# Reshaping a nanobody against a bacterial nucleotidyltransferase domain

The target is a nucleotidyltransferase domain-containing protein from a Phycisphaerales bacterium. The site spans a helical face, neighbouring strands and their connecting loops, mixing exposed hydrophobic side chains with charged ones.

Target sequence: MHPLIAEKLGQIQALCRRHAVARLWLIGSGAEGSSFDPSRSDVDFVVEFLPEAMSMPRHPYFDLLAEFERLLGRKVDLISESAIENRYFRRAVESTKVAVYAAA

Starting nanobody: EVQLVESGGGLVEAGGSLRLSCVASGLTVGRSTVAWFRQVPGQEREFVSHIVGRYGVTYYADSVKGRFTISRDNAKNAMYLQMNELKPDDTAVYYCAAPDAVRDEDGDLVFPTFWGQGTQVTVSS

In silico complex, binder last:
């Protein structure tokens, strides 16, 4: 995990709690760390929401995305775990993913 | 400057279909997370669907899953929403939305959400 992301872990976890997140994983260069370029790299997450997010009139996804981008000062790709259908992409995700948050 | 322009709304009978378009300038649809929301007067905007950045992964609200399909055309810098099996409850103003980076007055990088003007969809029974 790159230090830029690691130093914000507590704030990332707090945002997850506020936005009905069940689990969050960091993937890609941010998870690997050494290939992350602070001047240009995006931050990539895989997210699973709690069932209660599905019944909210305003699904928390877009608000959470905006909060992560503001916190991290860069573009964030936020991928819903349940939406990953391509087996090659899923395998790539599994090989790099680092757990960041799990609801109690 | 980011601009998002929706089109394709109209009046349609229940069970019918419509295709909405969102043409973007000032951001690249193929590398952005772009979304559809809808709003009934007096209510908050409701999430409908999004397509994620360069990965192109799609996600749908339960109320539209299986009936609506989001897609994009990078050559036209456009996002689409194919709406099938329309119900009166789908009646709303539909907005496309995307976050993008700007610098504020203090020079700090911020990521506001940009919204289109909306397109009206009306489903009659």
């Amino acid at each position: 995990m790159h230090p830029l992301i690691a130093e914000k872990l507590g704030q990332i976890q707090a945002l997850c709690r506020r936005h009905a997140v069940a689990r969050l994983w960091l993937i890609g260069s941010g998870a690997e760390g050494s290939s992350f370029d602070p001047s240009r790299s995006d931050v990539d997450f895989v997210v699973e929401f709690l069932p209660e997010a599905m019944s909210m009139p305003r699904h928390p996804y877009f608000d959470l995305l905006a909060e992560f981008e503001r916190l991290l000062g860069r573009k964030v790709d936020l991928i819903s775990e349940s939406a990953i259908e391509n087996r090659y992409f899923r395998r790539a995700v599994e090989s790099t993913k680092v757990a960041v948050y799990a609801a109690a | 400057e980011v601009q998002l322009v929706e089109s394709g709304g109209g009046l349609v009978e229940a069970g019918g279909s419509l295709r909405l378009s969102c043409v973007a300038s000032g951001l690249t649809v193929g590398r952005s997370t772009v979304a559809w929301f809808r709003q009934v007067p007096g209510q908050e905007r409701e999430f409908v669907s999004h397509i994620v950045g360069r990965y192109g992964v799609t996600y749908y609200a339960d109320s539209v899953k299986g009936r609506f399909t989001i897609s994009r055309d990078n050559a036209k810098n456009a996002m689409y929403l194919q709406m099938n099996e329309l119900k009166p409850d789908d009646t709303a103003v539909y907005y496309c939305a995307a976050p993008d980076a700007v610098r504020d007055e203090d020079g700090d990088l911020v990521f506001p959400t940009f919204w289109g003007q909306g397109t009206q969809v009306t489903v009659s029974s």

Numbering is sequential along each chain, without antibody conventions. All structures and effects on binding described here are computed, with none measured at the bench.

Initially, the nanobody's CDR2 lies against the target's strands, with its Arg54 and Tyr55 reaching Asp44 and Asp77. CDR1, CDR3 and the framework cover the target's helix around Phe62 and Leu65. Each variant is compared with the reference, the best design so far.

## Variant 1

With S32N and F111W, predicted affinity is essentially unchanged, and neither is kept. In CDR1, the longer Asn32 hydrogen bonds to the target's Lys75, which serine only grazes. In CDR3, Trp111 gains the target's Arg70 but gives up Arg74. The added hydrogen bond brings no evident net benefit.

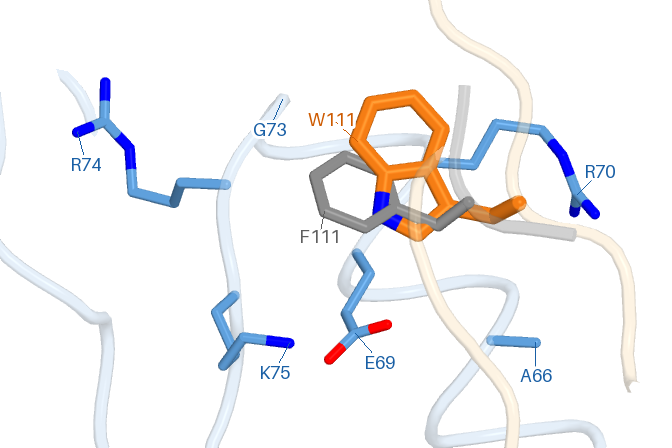
F111W near the target's Glu69, Arg70 and Gly73, with the old side chain gray, the new one orange and target residues blue. Here and below, any dashes link polar atoms that lie close in one sampled model; the discussion ignores those that don't recur across predictions.

## Variant 2

H50I, Y55V and F111W make predicted affinity far lower, and no reliable complex emerges. In the reference, His50 packs against the target's Tyr61, while Tyr55 hydrogen bonds to Asp44 and covers Asp77, Ile79 and Phe89. Since tryptophan was tolerated in variant 1, the CDR2 substitutions are the likelier cause.

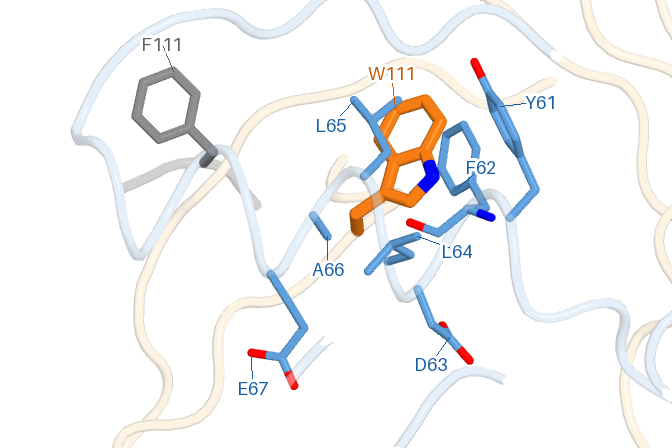
F111W, overlaid on the reference pose, with the target's Phe62, Leu65 and Ala66.

## Variant 3

Predicted affinity is far lower with V52I, R54S and Y55F, and the model cannot place the nanobody confidently. Serine cannot reproduce Arg54's salt bridges to the target's Asp42, Asp44 and Asp77, and phenylalanine lacks the hydroxyl that Tyr55 offers Asp44. Losing both plausibly leaves this acidic patch without partners, though the bulkier Ile52 may contribute.

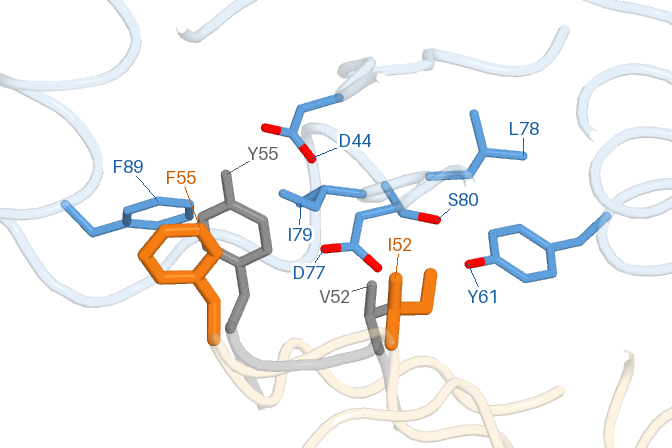
Y55F and V52I, overlaid on the reference pose, with the target's Asp44, Asp77 and Ile79.

## Variant 4

S32N, V57I and T113I give higher predicted affinity and become the new reference. Ile57 keeps valine's contacts with the target's Ile79 and Ala83 and extends to Phe89. Ile113 still meets Phe62 and adds Ala66, while Asn32 hydrogen bonds to Lys75. Elsewhere, the nanobody's Phe47 gains a backbone hydrogen bond to Pro57, and its Asp100 a salt bridge to Lys75. Fuller hydrophobic packing is a reasonable explanation, although no substitution is isolated.

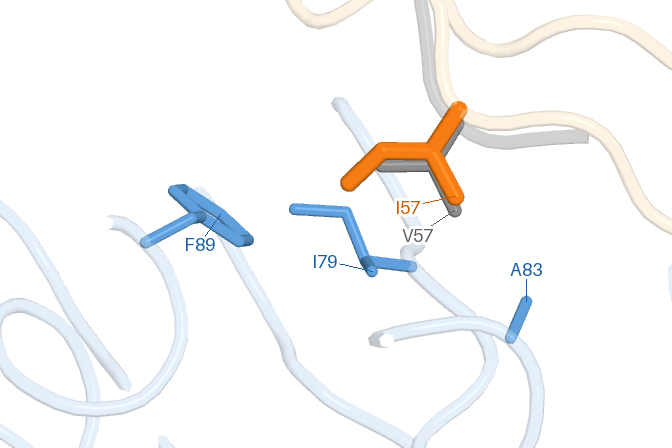
V57I beside the target's Ile79, Ala83 and Phe89.

## Variant 5

V52T with P112G has lower predicted affinity. Threonine matches valine in size but is polar, and it no longer packs against the target's Asp77. The neighbouring Arg54 loses its salt bridge to that aspartate, and the new Phe47 and Asp100 bonds disappear too. Position 112 has no persistent contact either way, so the contacts point more towards Thr52.

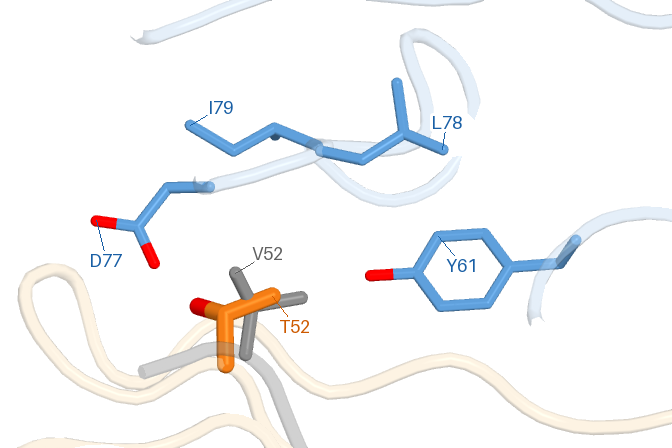
V52T with the target's Tyr61, Asp77 and Leu78.

## Variant 6

Combining N32S, V52A and R54S leaves predicted affinity far lower, with no trustworthy pose. All three shorten side chains that engage the target: Asn32 at Lys75, Val52 at Asp77, and Arg54 at Asp44 and Asp77. The starting design docks with Ser32, which suggests that the CDR2 losses matter more.

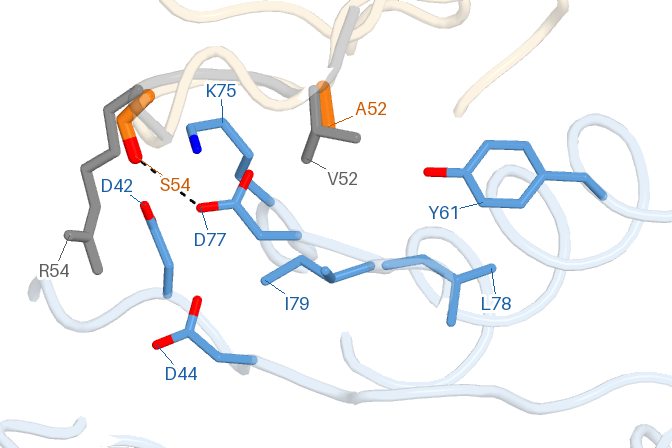
R54S and V52A near the target's Asp42, Asp44 and Asp77.

## Variant 7

R31P and T33I, both in CDR1, yield far lower predicted affinity and an uncertain placement. Arg31 only brushes the target's Lys75 in the reference, while Thr33 rests on Leu65. Proline may distort the loop, or isoleucine may crowd the helix; the contacts cannot decide.

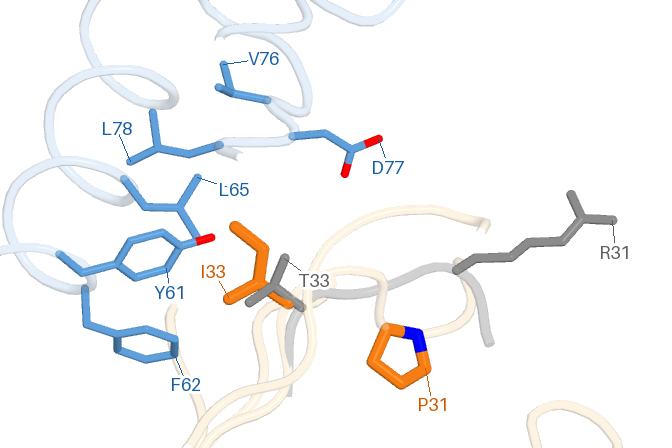
T33I and R31P, overlaid on the reference pose, with the target's Tyr61, Phe62 and Leu65.

## Variant 8

For Y55A and A97I, predicted affinity is lower. Ala55 still touches the target's Ile79 and makes a backbone hydrogen bond to Asp77, but loses Asp44 and Phe89. The nanobody's Arg54 also releases Asp44. Ile97 meets Phe62 just as alanine does, so the missing tyrosine is the more apparent cost.

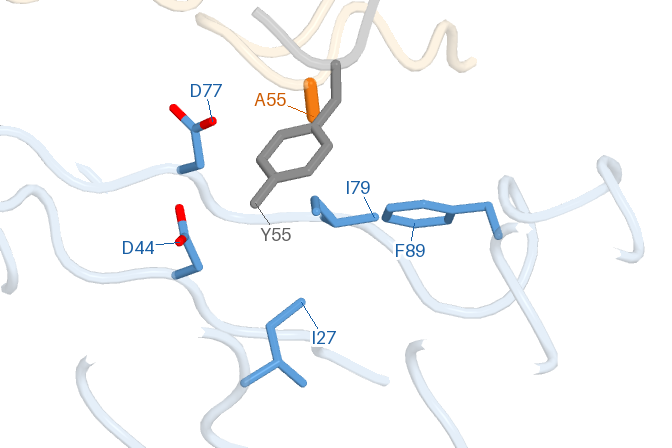
Y55A with the target's Asp44, Asp77, Ile79 and Phe89.

## Variant 9

P99A, F111W and P112G produce higher predicted affinity, and all are carried forward. Trp111 keeps phenylalanine's contacts with the target's Glu69, Gly73 and Arg74, adds Arg70 and Lys75, and makes a backbone hydrogen bond to Arg70. Ala99 retains Phe62 and Leu65, while Gly112 skims Arg70. The nanobody's Asn32 and Tyr59 lose their hydrogen bonds.

A broad indole suits the aliphatic stems of these charged residues. Because F111W brought no net gain in variant 1, removing the prolines may be what lets it settle, though the substitutions from variant 4 are now present too.

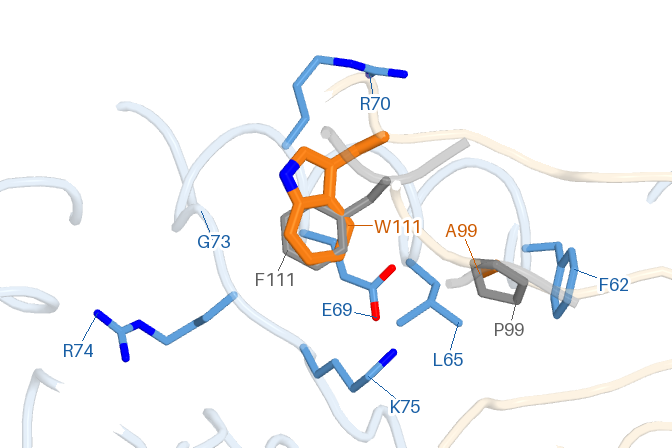
F111W and P99A with the target's Phe62, Leu65, Glu69 and Arg70.

## Variant 10

V52T, D100G and D108R leave predicted affinity about level, so the reference stands. Thr52 loosens valine's packing on the target's Asp77 and Ile79. Gly100 gives up the salt bridge to Lys75, while the nanobody's Asn32 regains its hydrogen bond there. Position 108 stays clear of the target. Opposing effects could be cancelling.

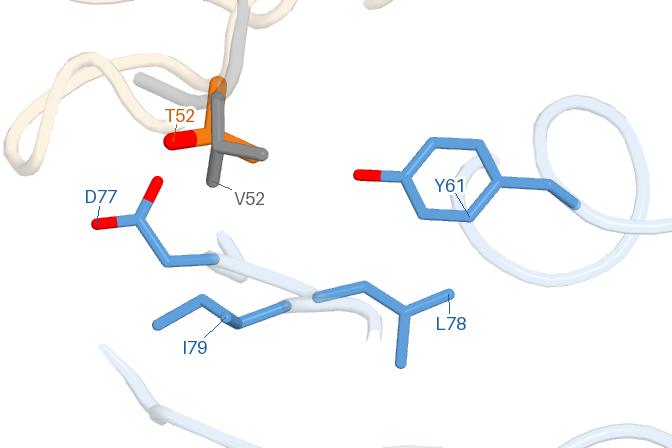
V52T beside the target's Asp77, Leu78 and Ile79.

## Variant 11

With T33F, Y59T and G112N, predicted affinity is far lower and docking is unreliable. Thr33 sits against the target's Tyr61, Phe62 and Leu65, where a phenyl ring may not fit. Threonine at 59 probably cannot span Ser80 and Ala83 as tyrosine does, and Asn112 restricts a flexible backbone. Any of these could contribute.

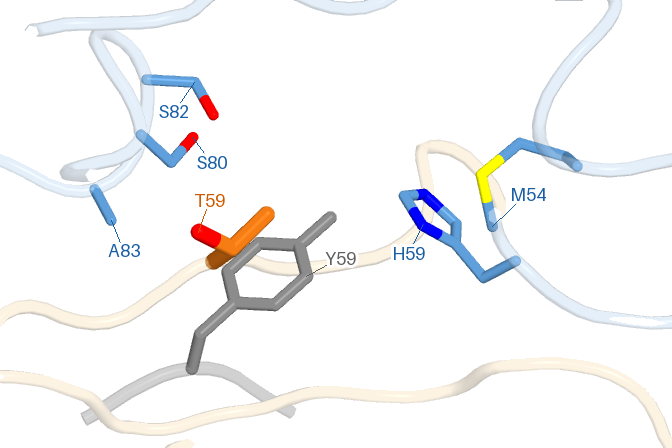
Y59T near the target's His59, Ser80 and Ala83.

## Variant 12

G53T and Y55A result in far lower predicted affinity, without a credible complex. Alanine again removes the ring and hydroxyl that serve the target's Asp44, Ile79 and Phe89. Variant 8 still docked with Ala55, so a branched side chain at 53, close to Asp77, may be an added burden.

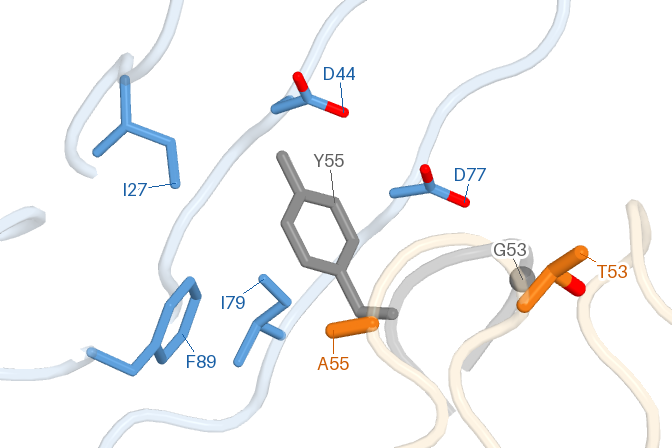
Y55A and G53T, overlaid on the reference pose, with the target's Asp44, Asp77 and Phe89.

## Variant 13

V52M, Y55N and W111Y send predicted affinity far lower, and the pose is unresolved. Methionine lengthens a side chain already touching the target's Asp77 and Ile79. Asn55 can hydrogen bond but lacks tyrosine's reach, and Tyr111 offers less surface to the stretch from Glu69 to Lys75. Both CDR2 and CDR3 are disturbed, so the cost cannot be apportioned.

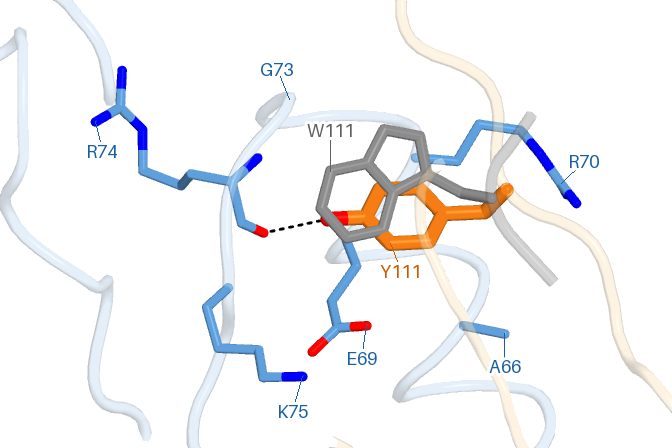
W111Y with the target's Glu69, Arg70, Arg74 and Lys75.

## Variant 14

Predicted affinity is lower for R31H, T58L and A98M. In this reference, Arg31 forms a salt bridge with the target's Asp42, which the shorter, largely neutral histidine loses. Leu58 and Met98 remain at the fringes of Ala83 and Phe62, so their bulk adds little packing. The lost charge pair is the most visible explanation.

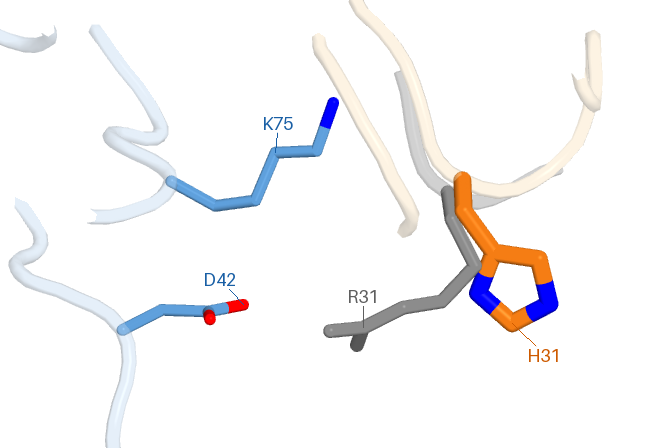
R31H near the target's Asp42 and Lys75.

## Variant 15

Y55T, I57N and A99R give far lower predicted affinity and no dependable pose. Tyr55 and Ile57 together cover the target's Ile79 and Phe89, and both become small polar residues. Arg99 brings a long, charged side chain to a position facing Phe62 and Leu65. Each seems poorly matched to its hydrophobic surroundings.

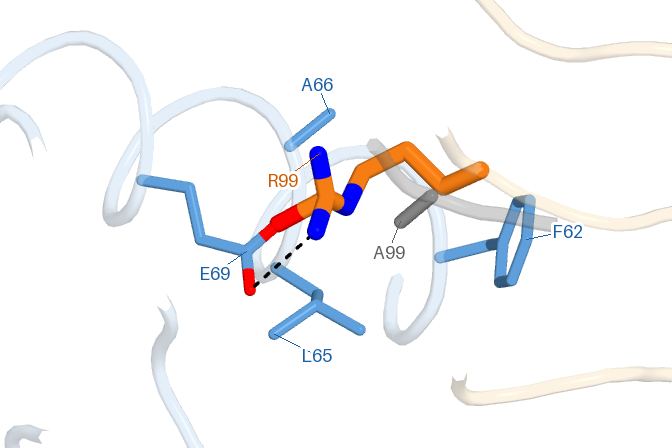
A99R beside the target's Phe62, Leu65 and Ala66.

## Variant 16

After R31N, G53F and R54I, predicted affinity is far lower, with the binding mode undefined. Both arginines facing the target's aspartates are gone: Arg31 at Asp42, and Arg54 at Asp42, Asp44 and Asp77. Lost charge complementarity is a likely cause, perhaps compounded by a ring replacing glycine beside Asp77.

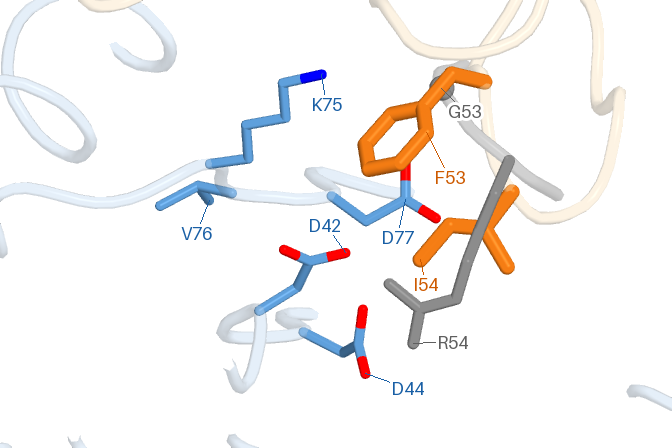
R54I and G53F with the target's Asp42, Asp44 and Asp77.

## Variant 17

D100G and D108R give higher predicted affinity and are adopted. The contacts do not explain this: Gly100 loses the salt bridge to the target's Lys75 and only grazes Glu69, while Arg108 makes no lasting contact. Reduced negative charge near an acidic surface, or a freer CDR3, might help. Variant 10 differs only by V52T, so that substitution appears to have cancelled the gain.

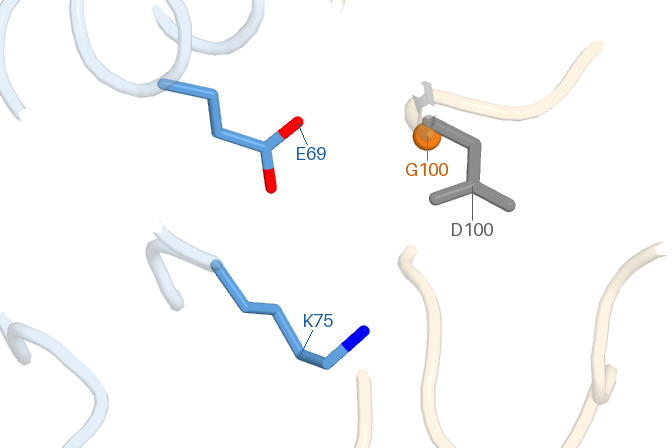
D100G near the target's Glu69 and Lys75.

## Variant 18

With V52T, A99P and R108N, predicted affinity is far lower. Thr52 again loses packing on the target's Asp77. Pro99 touches Phe62 and Leu65 as alanine does, but the nanobody's Trp111 slips off Lys75, perhaps reflecting a stiffer loop. Asn108 removes a positive charge and makes no stable contact. These modest shifts only partly explain so large a drop.

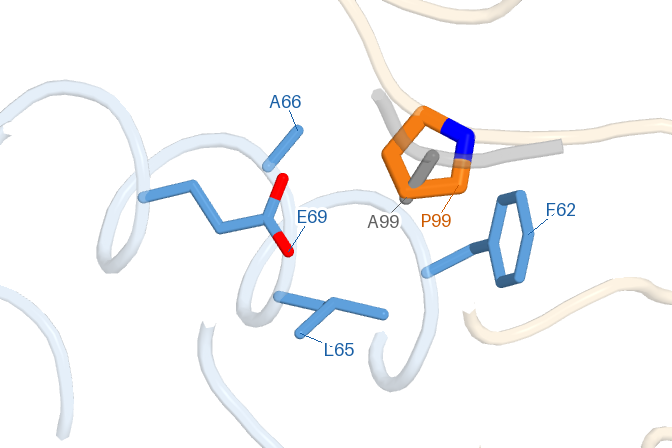
A99P with the target's Phe62, Leu65 and Glu69.

## What the target wants

The best design is variant 17, carrying S32N, V57I, P99A, D100G, D108R, F111W, P112G and T113I. Its predicted affinity is far higher than the starting nanobody's, and its interface is modelled with moderate confidence.

Final nanobody: EVQLVESGGGLVEAGGSLRLSCVASGLTVGRNTVAWFRQVPGQEREFVSHIVGRYGITYYADSVKGRFTISRDNAKNAMYLQMNELKPDDTAVYYCAAAGAVRDEDGRLVWGIFWGQGTQVTVSS

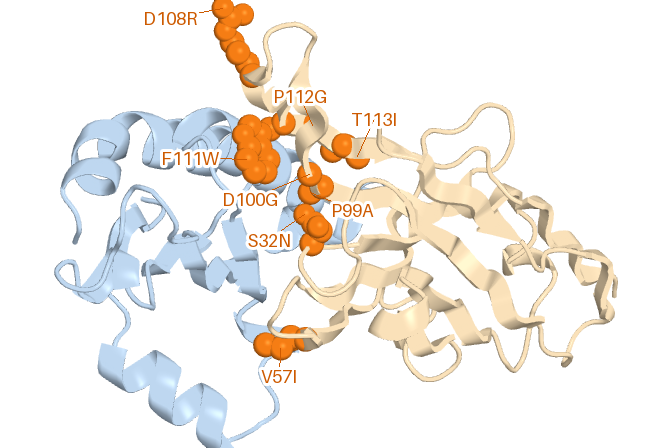
The final complex, with the target pale blue, the nanobody pale orange and side chains that differ from the start as orange spheres.

On the strand side, the predictions favor an arginine at nanobody position 54 for the target's Asp42, Asp44 and Asp77, and a tyrosine at 55 that bonds to Asp44 while covering Ile79 and Phe89. Every variant replacing either fares worse, though always with other substitutions present. A compact, nonpolar valine suits 52, and isoleucine at 57 extends the hydrophobic cover.

Along the helix, they favor small residues at 33 and 99 against the target's Phe62 and Leu65, isoleucine at 113 reaching Ala66, and tryptophan at 111 across Glu69, Arg70 and Lys75, accompanied by Ala99 and Gly112. Gly100 and Arg108 are favored as a pair over the original aspartates.

The predictions argue against stripping positive charge from the residues facing the acidic patch, adding bulk at 33 or 53, and putting polar side chains at 52 or 57.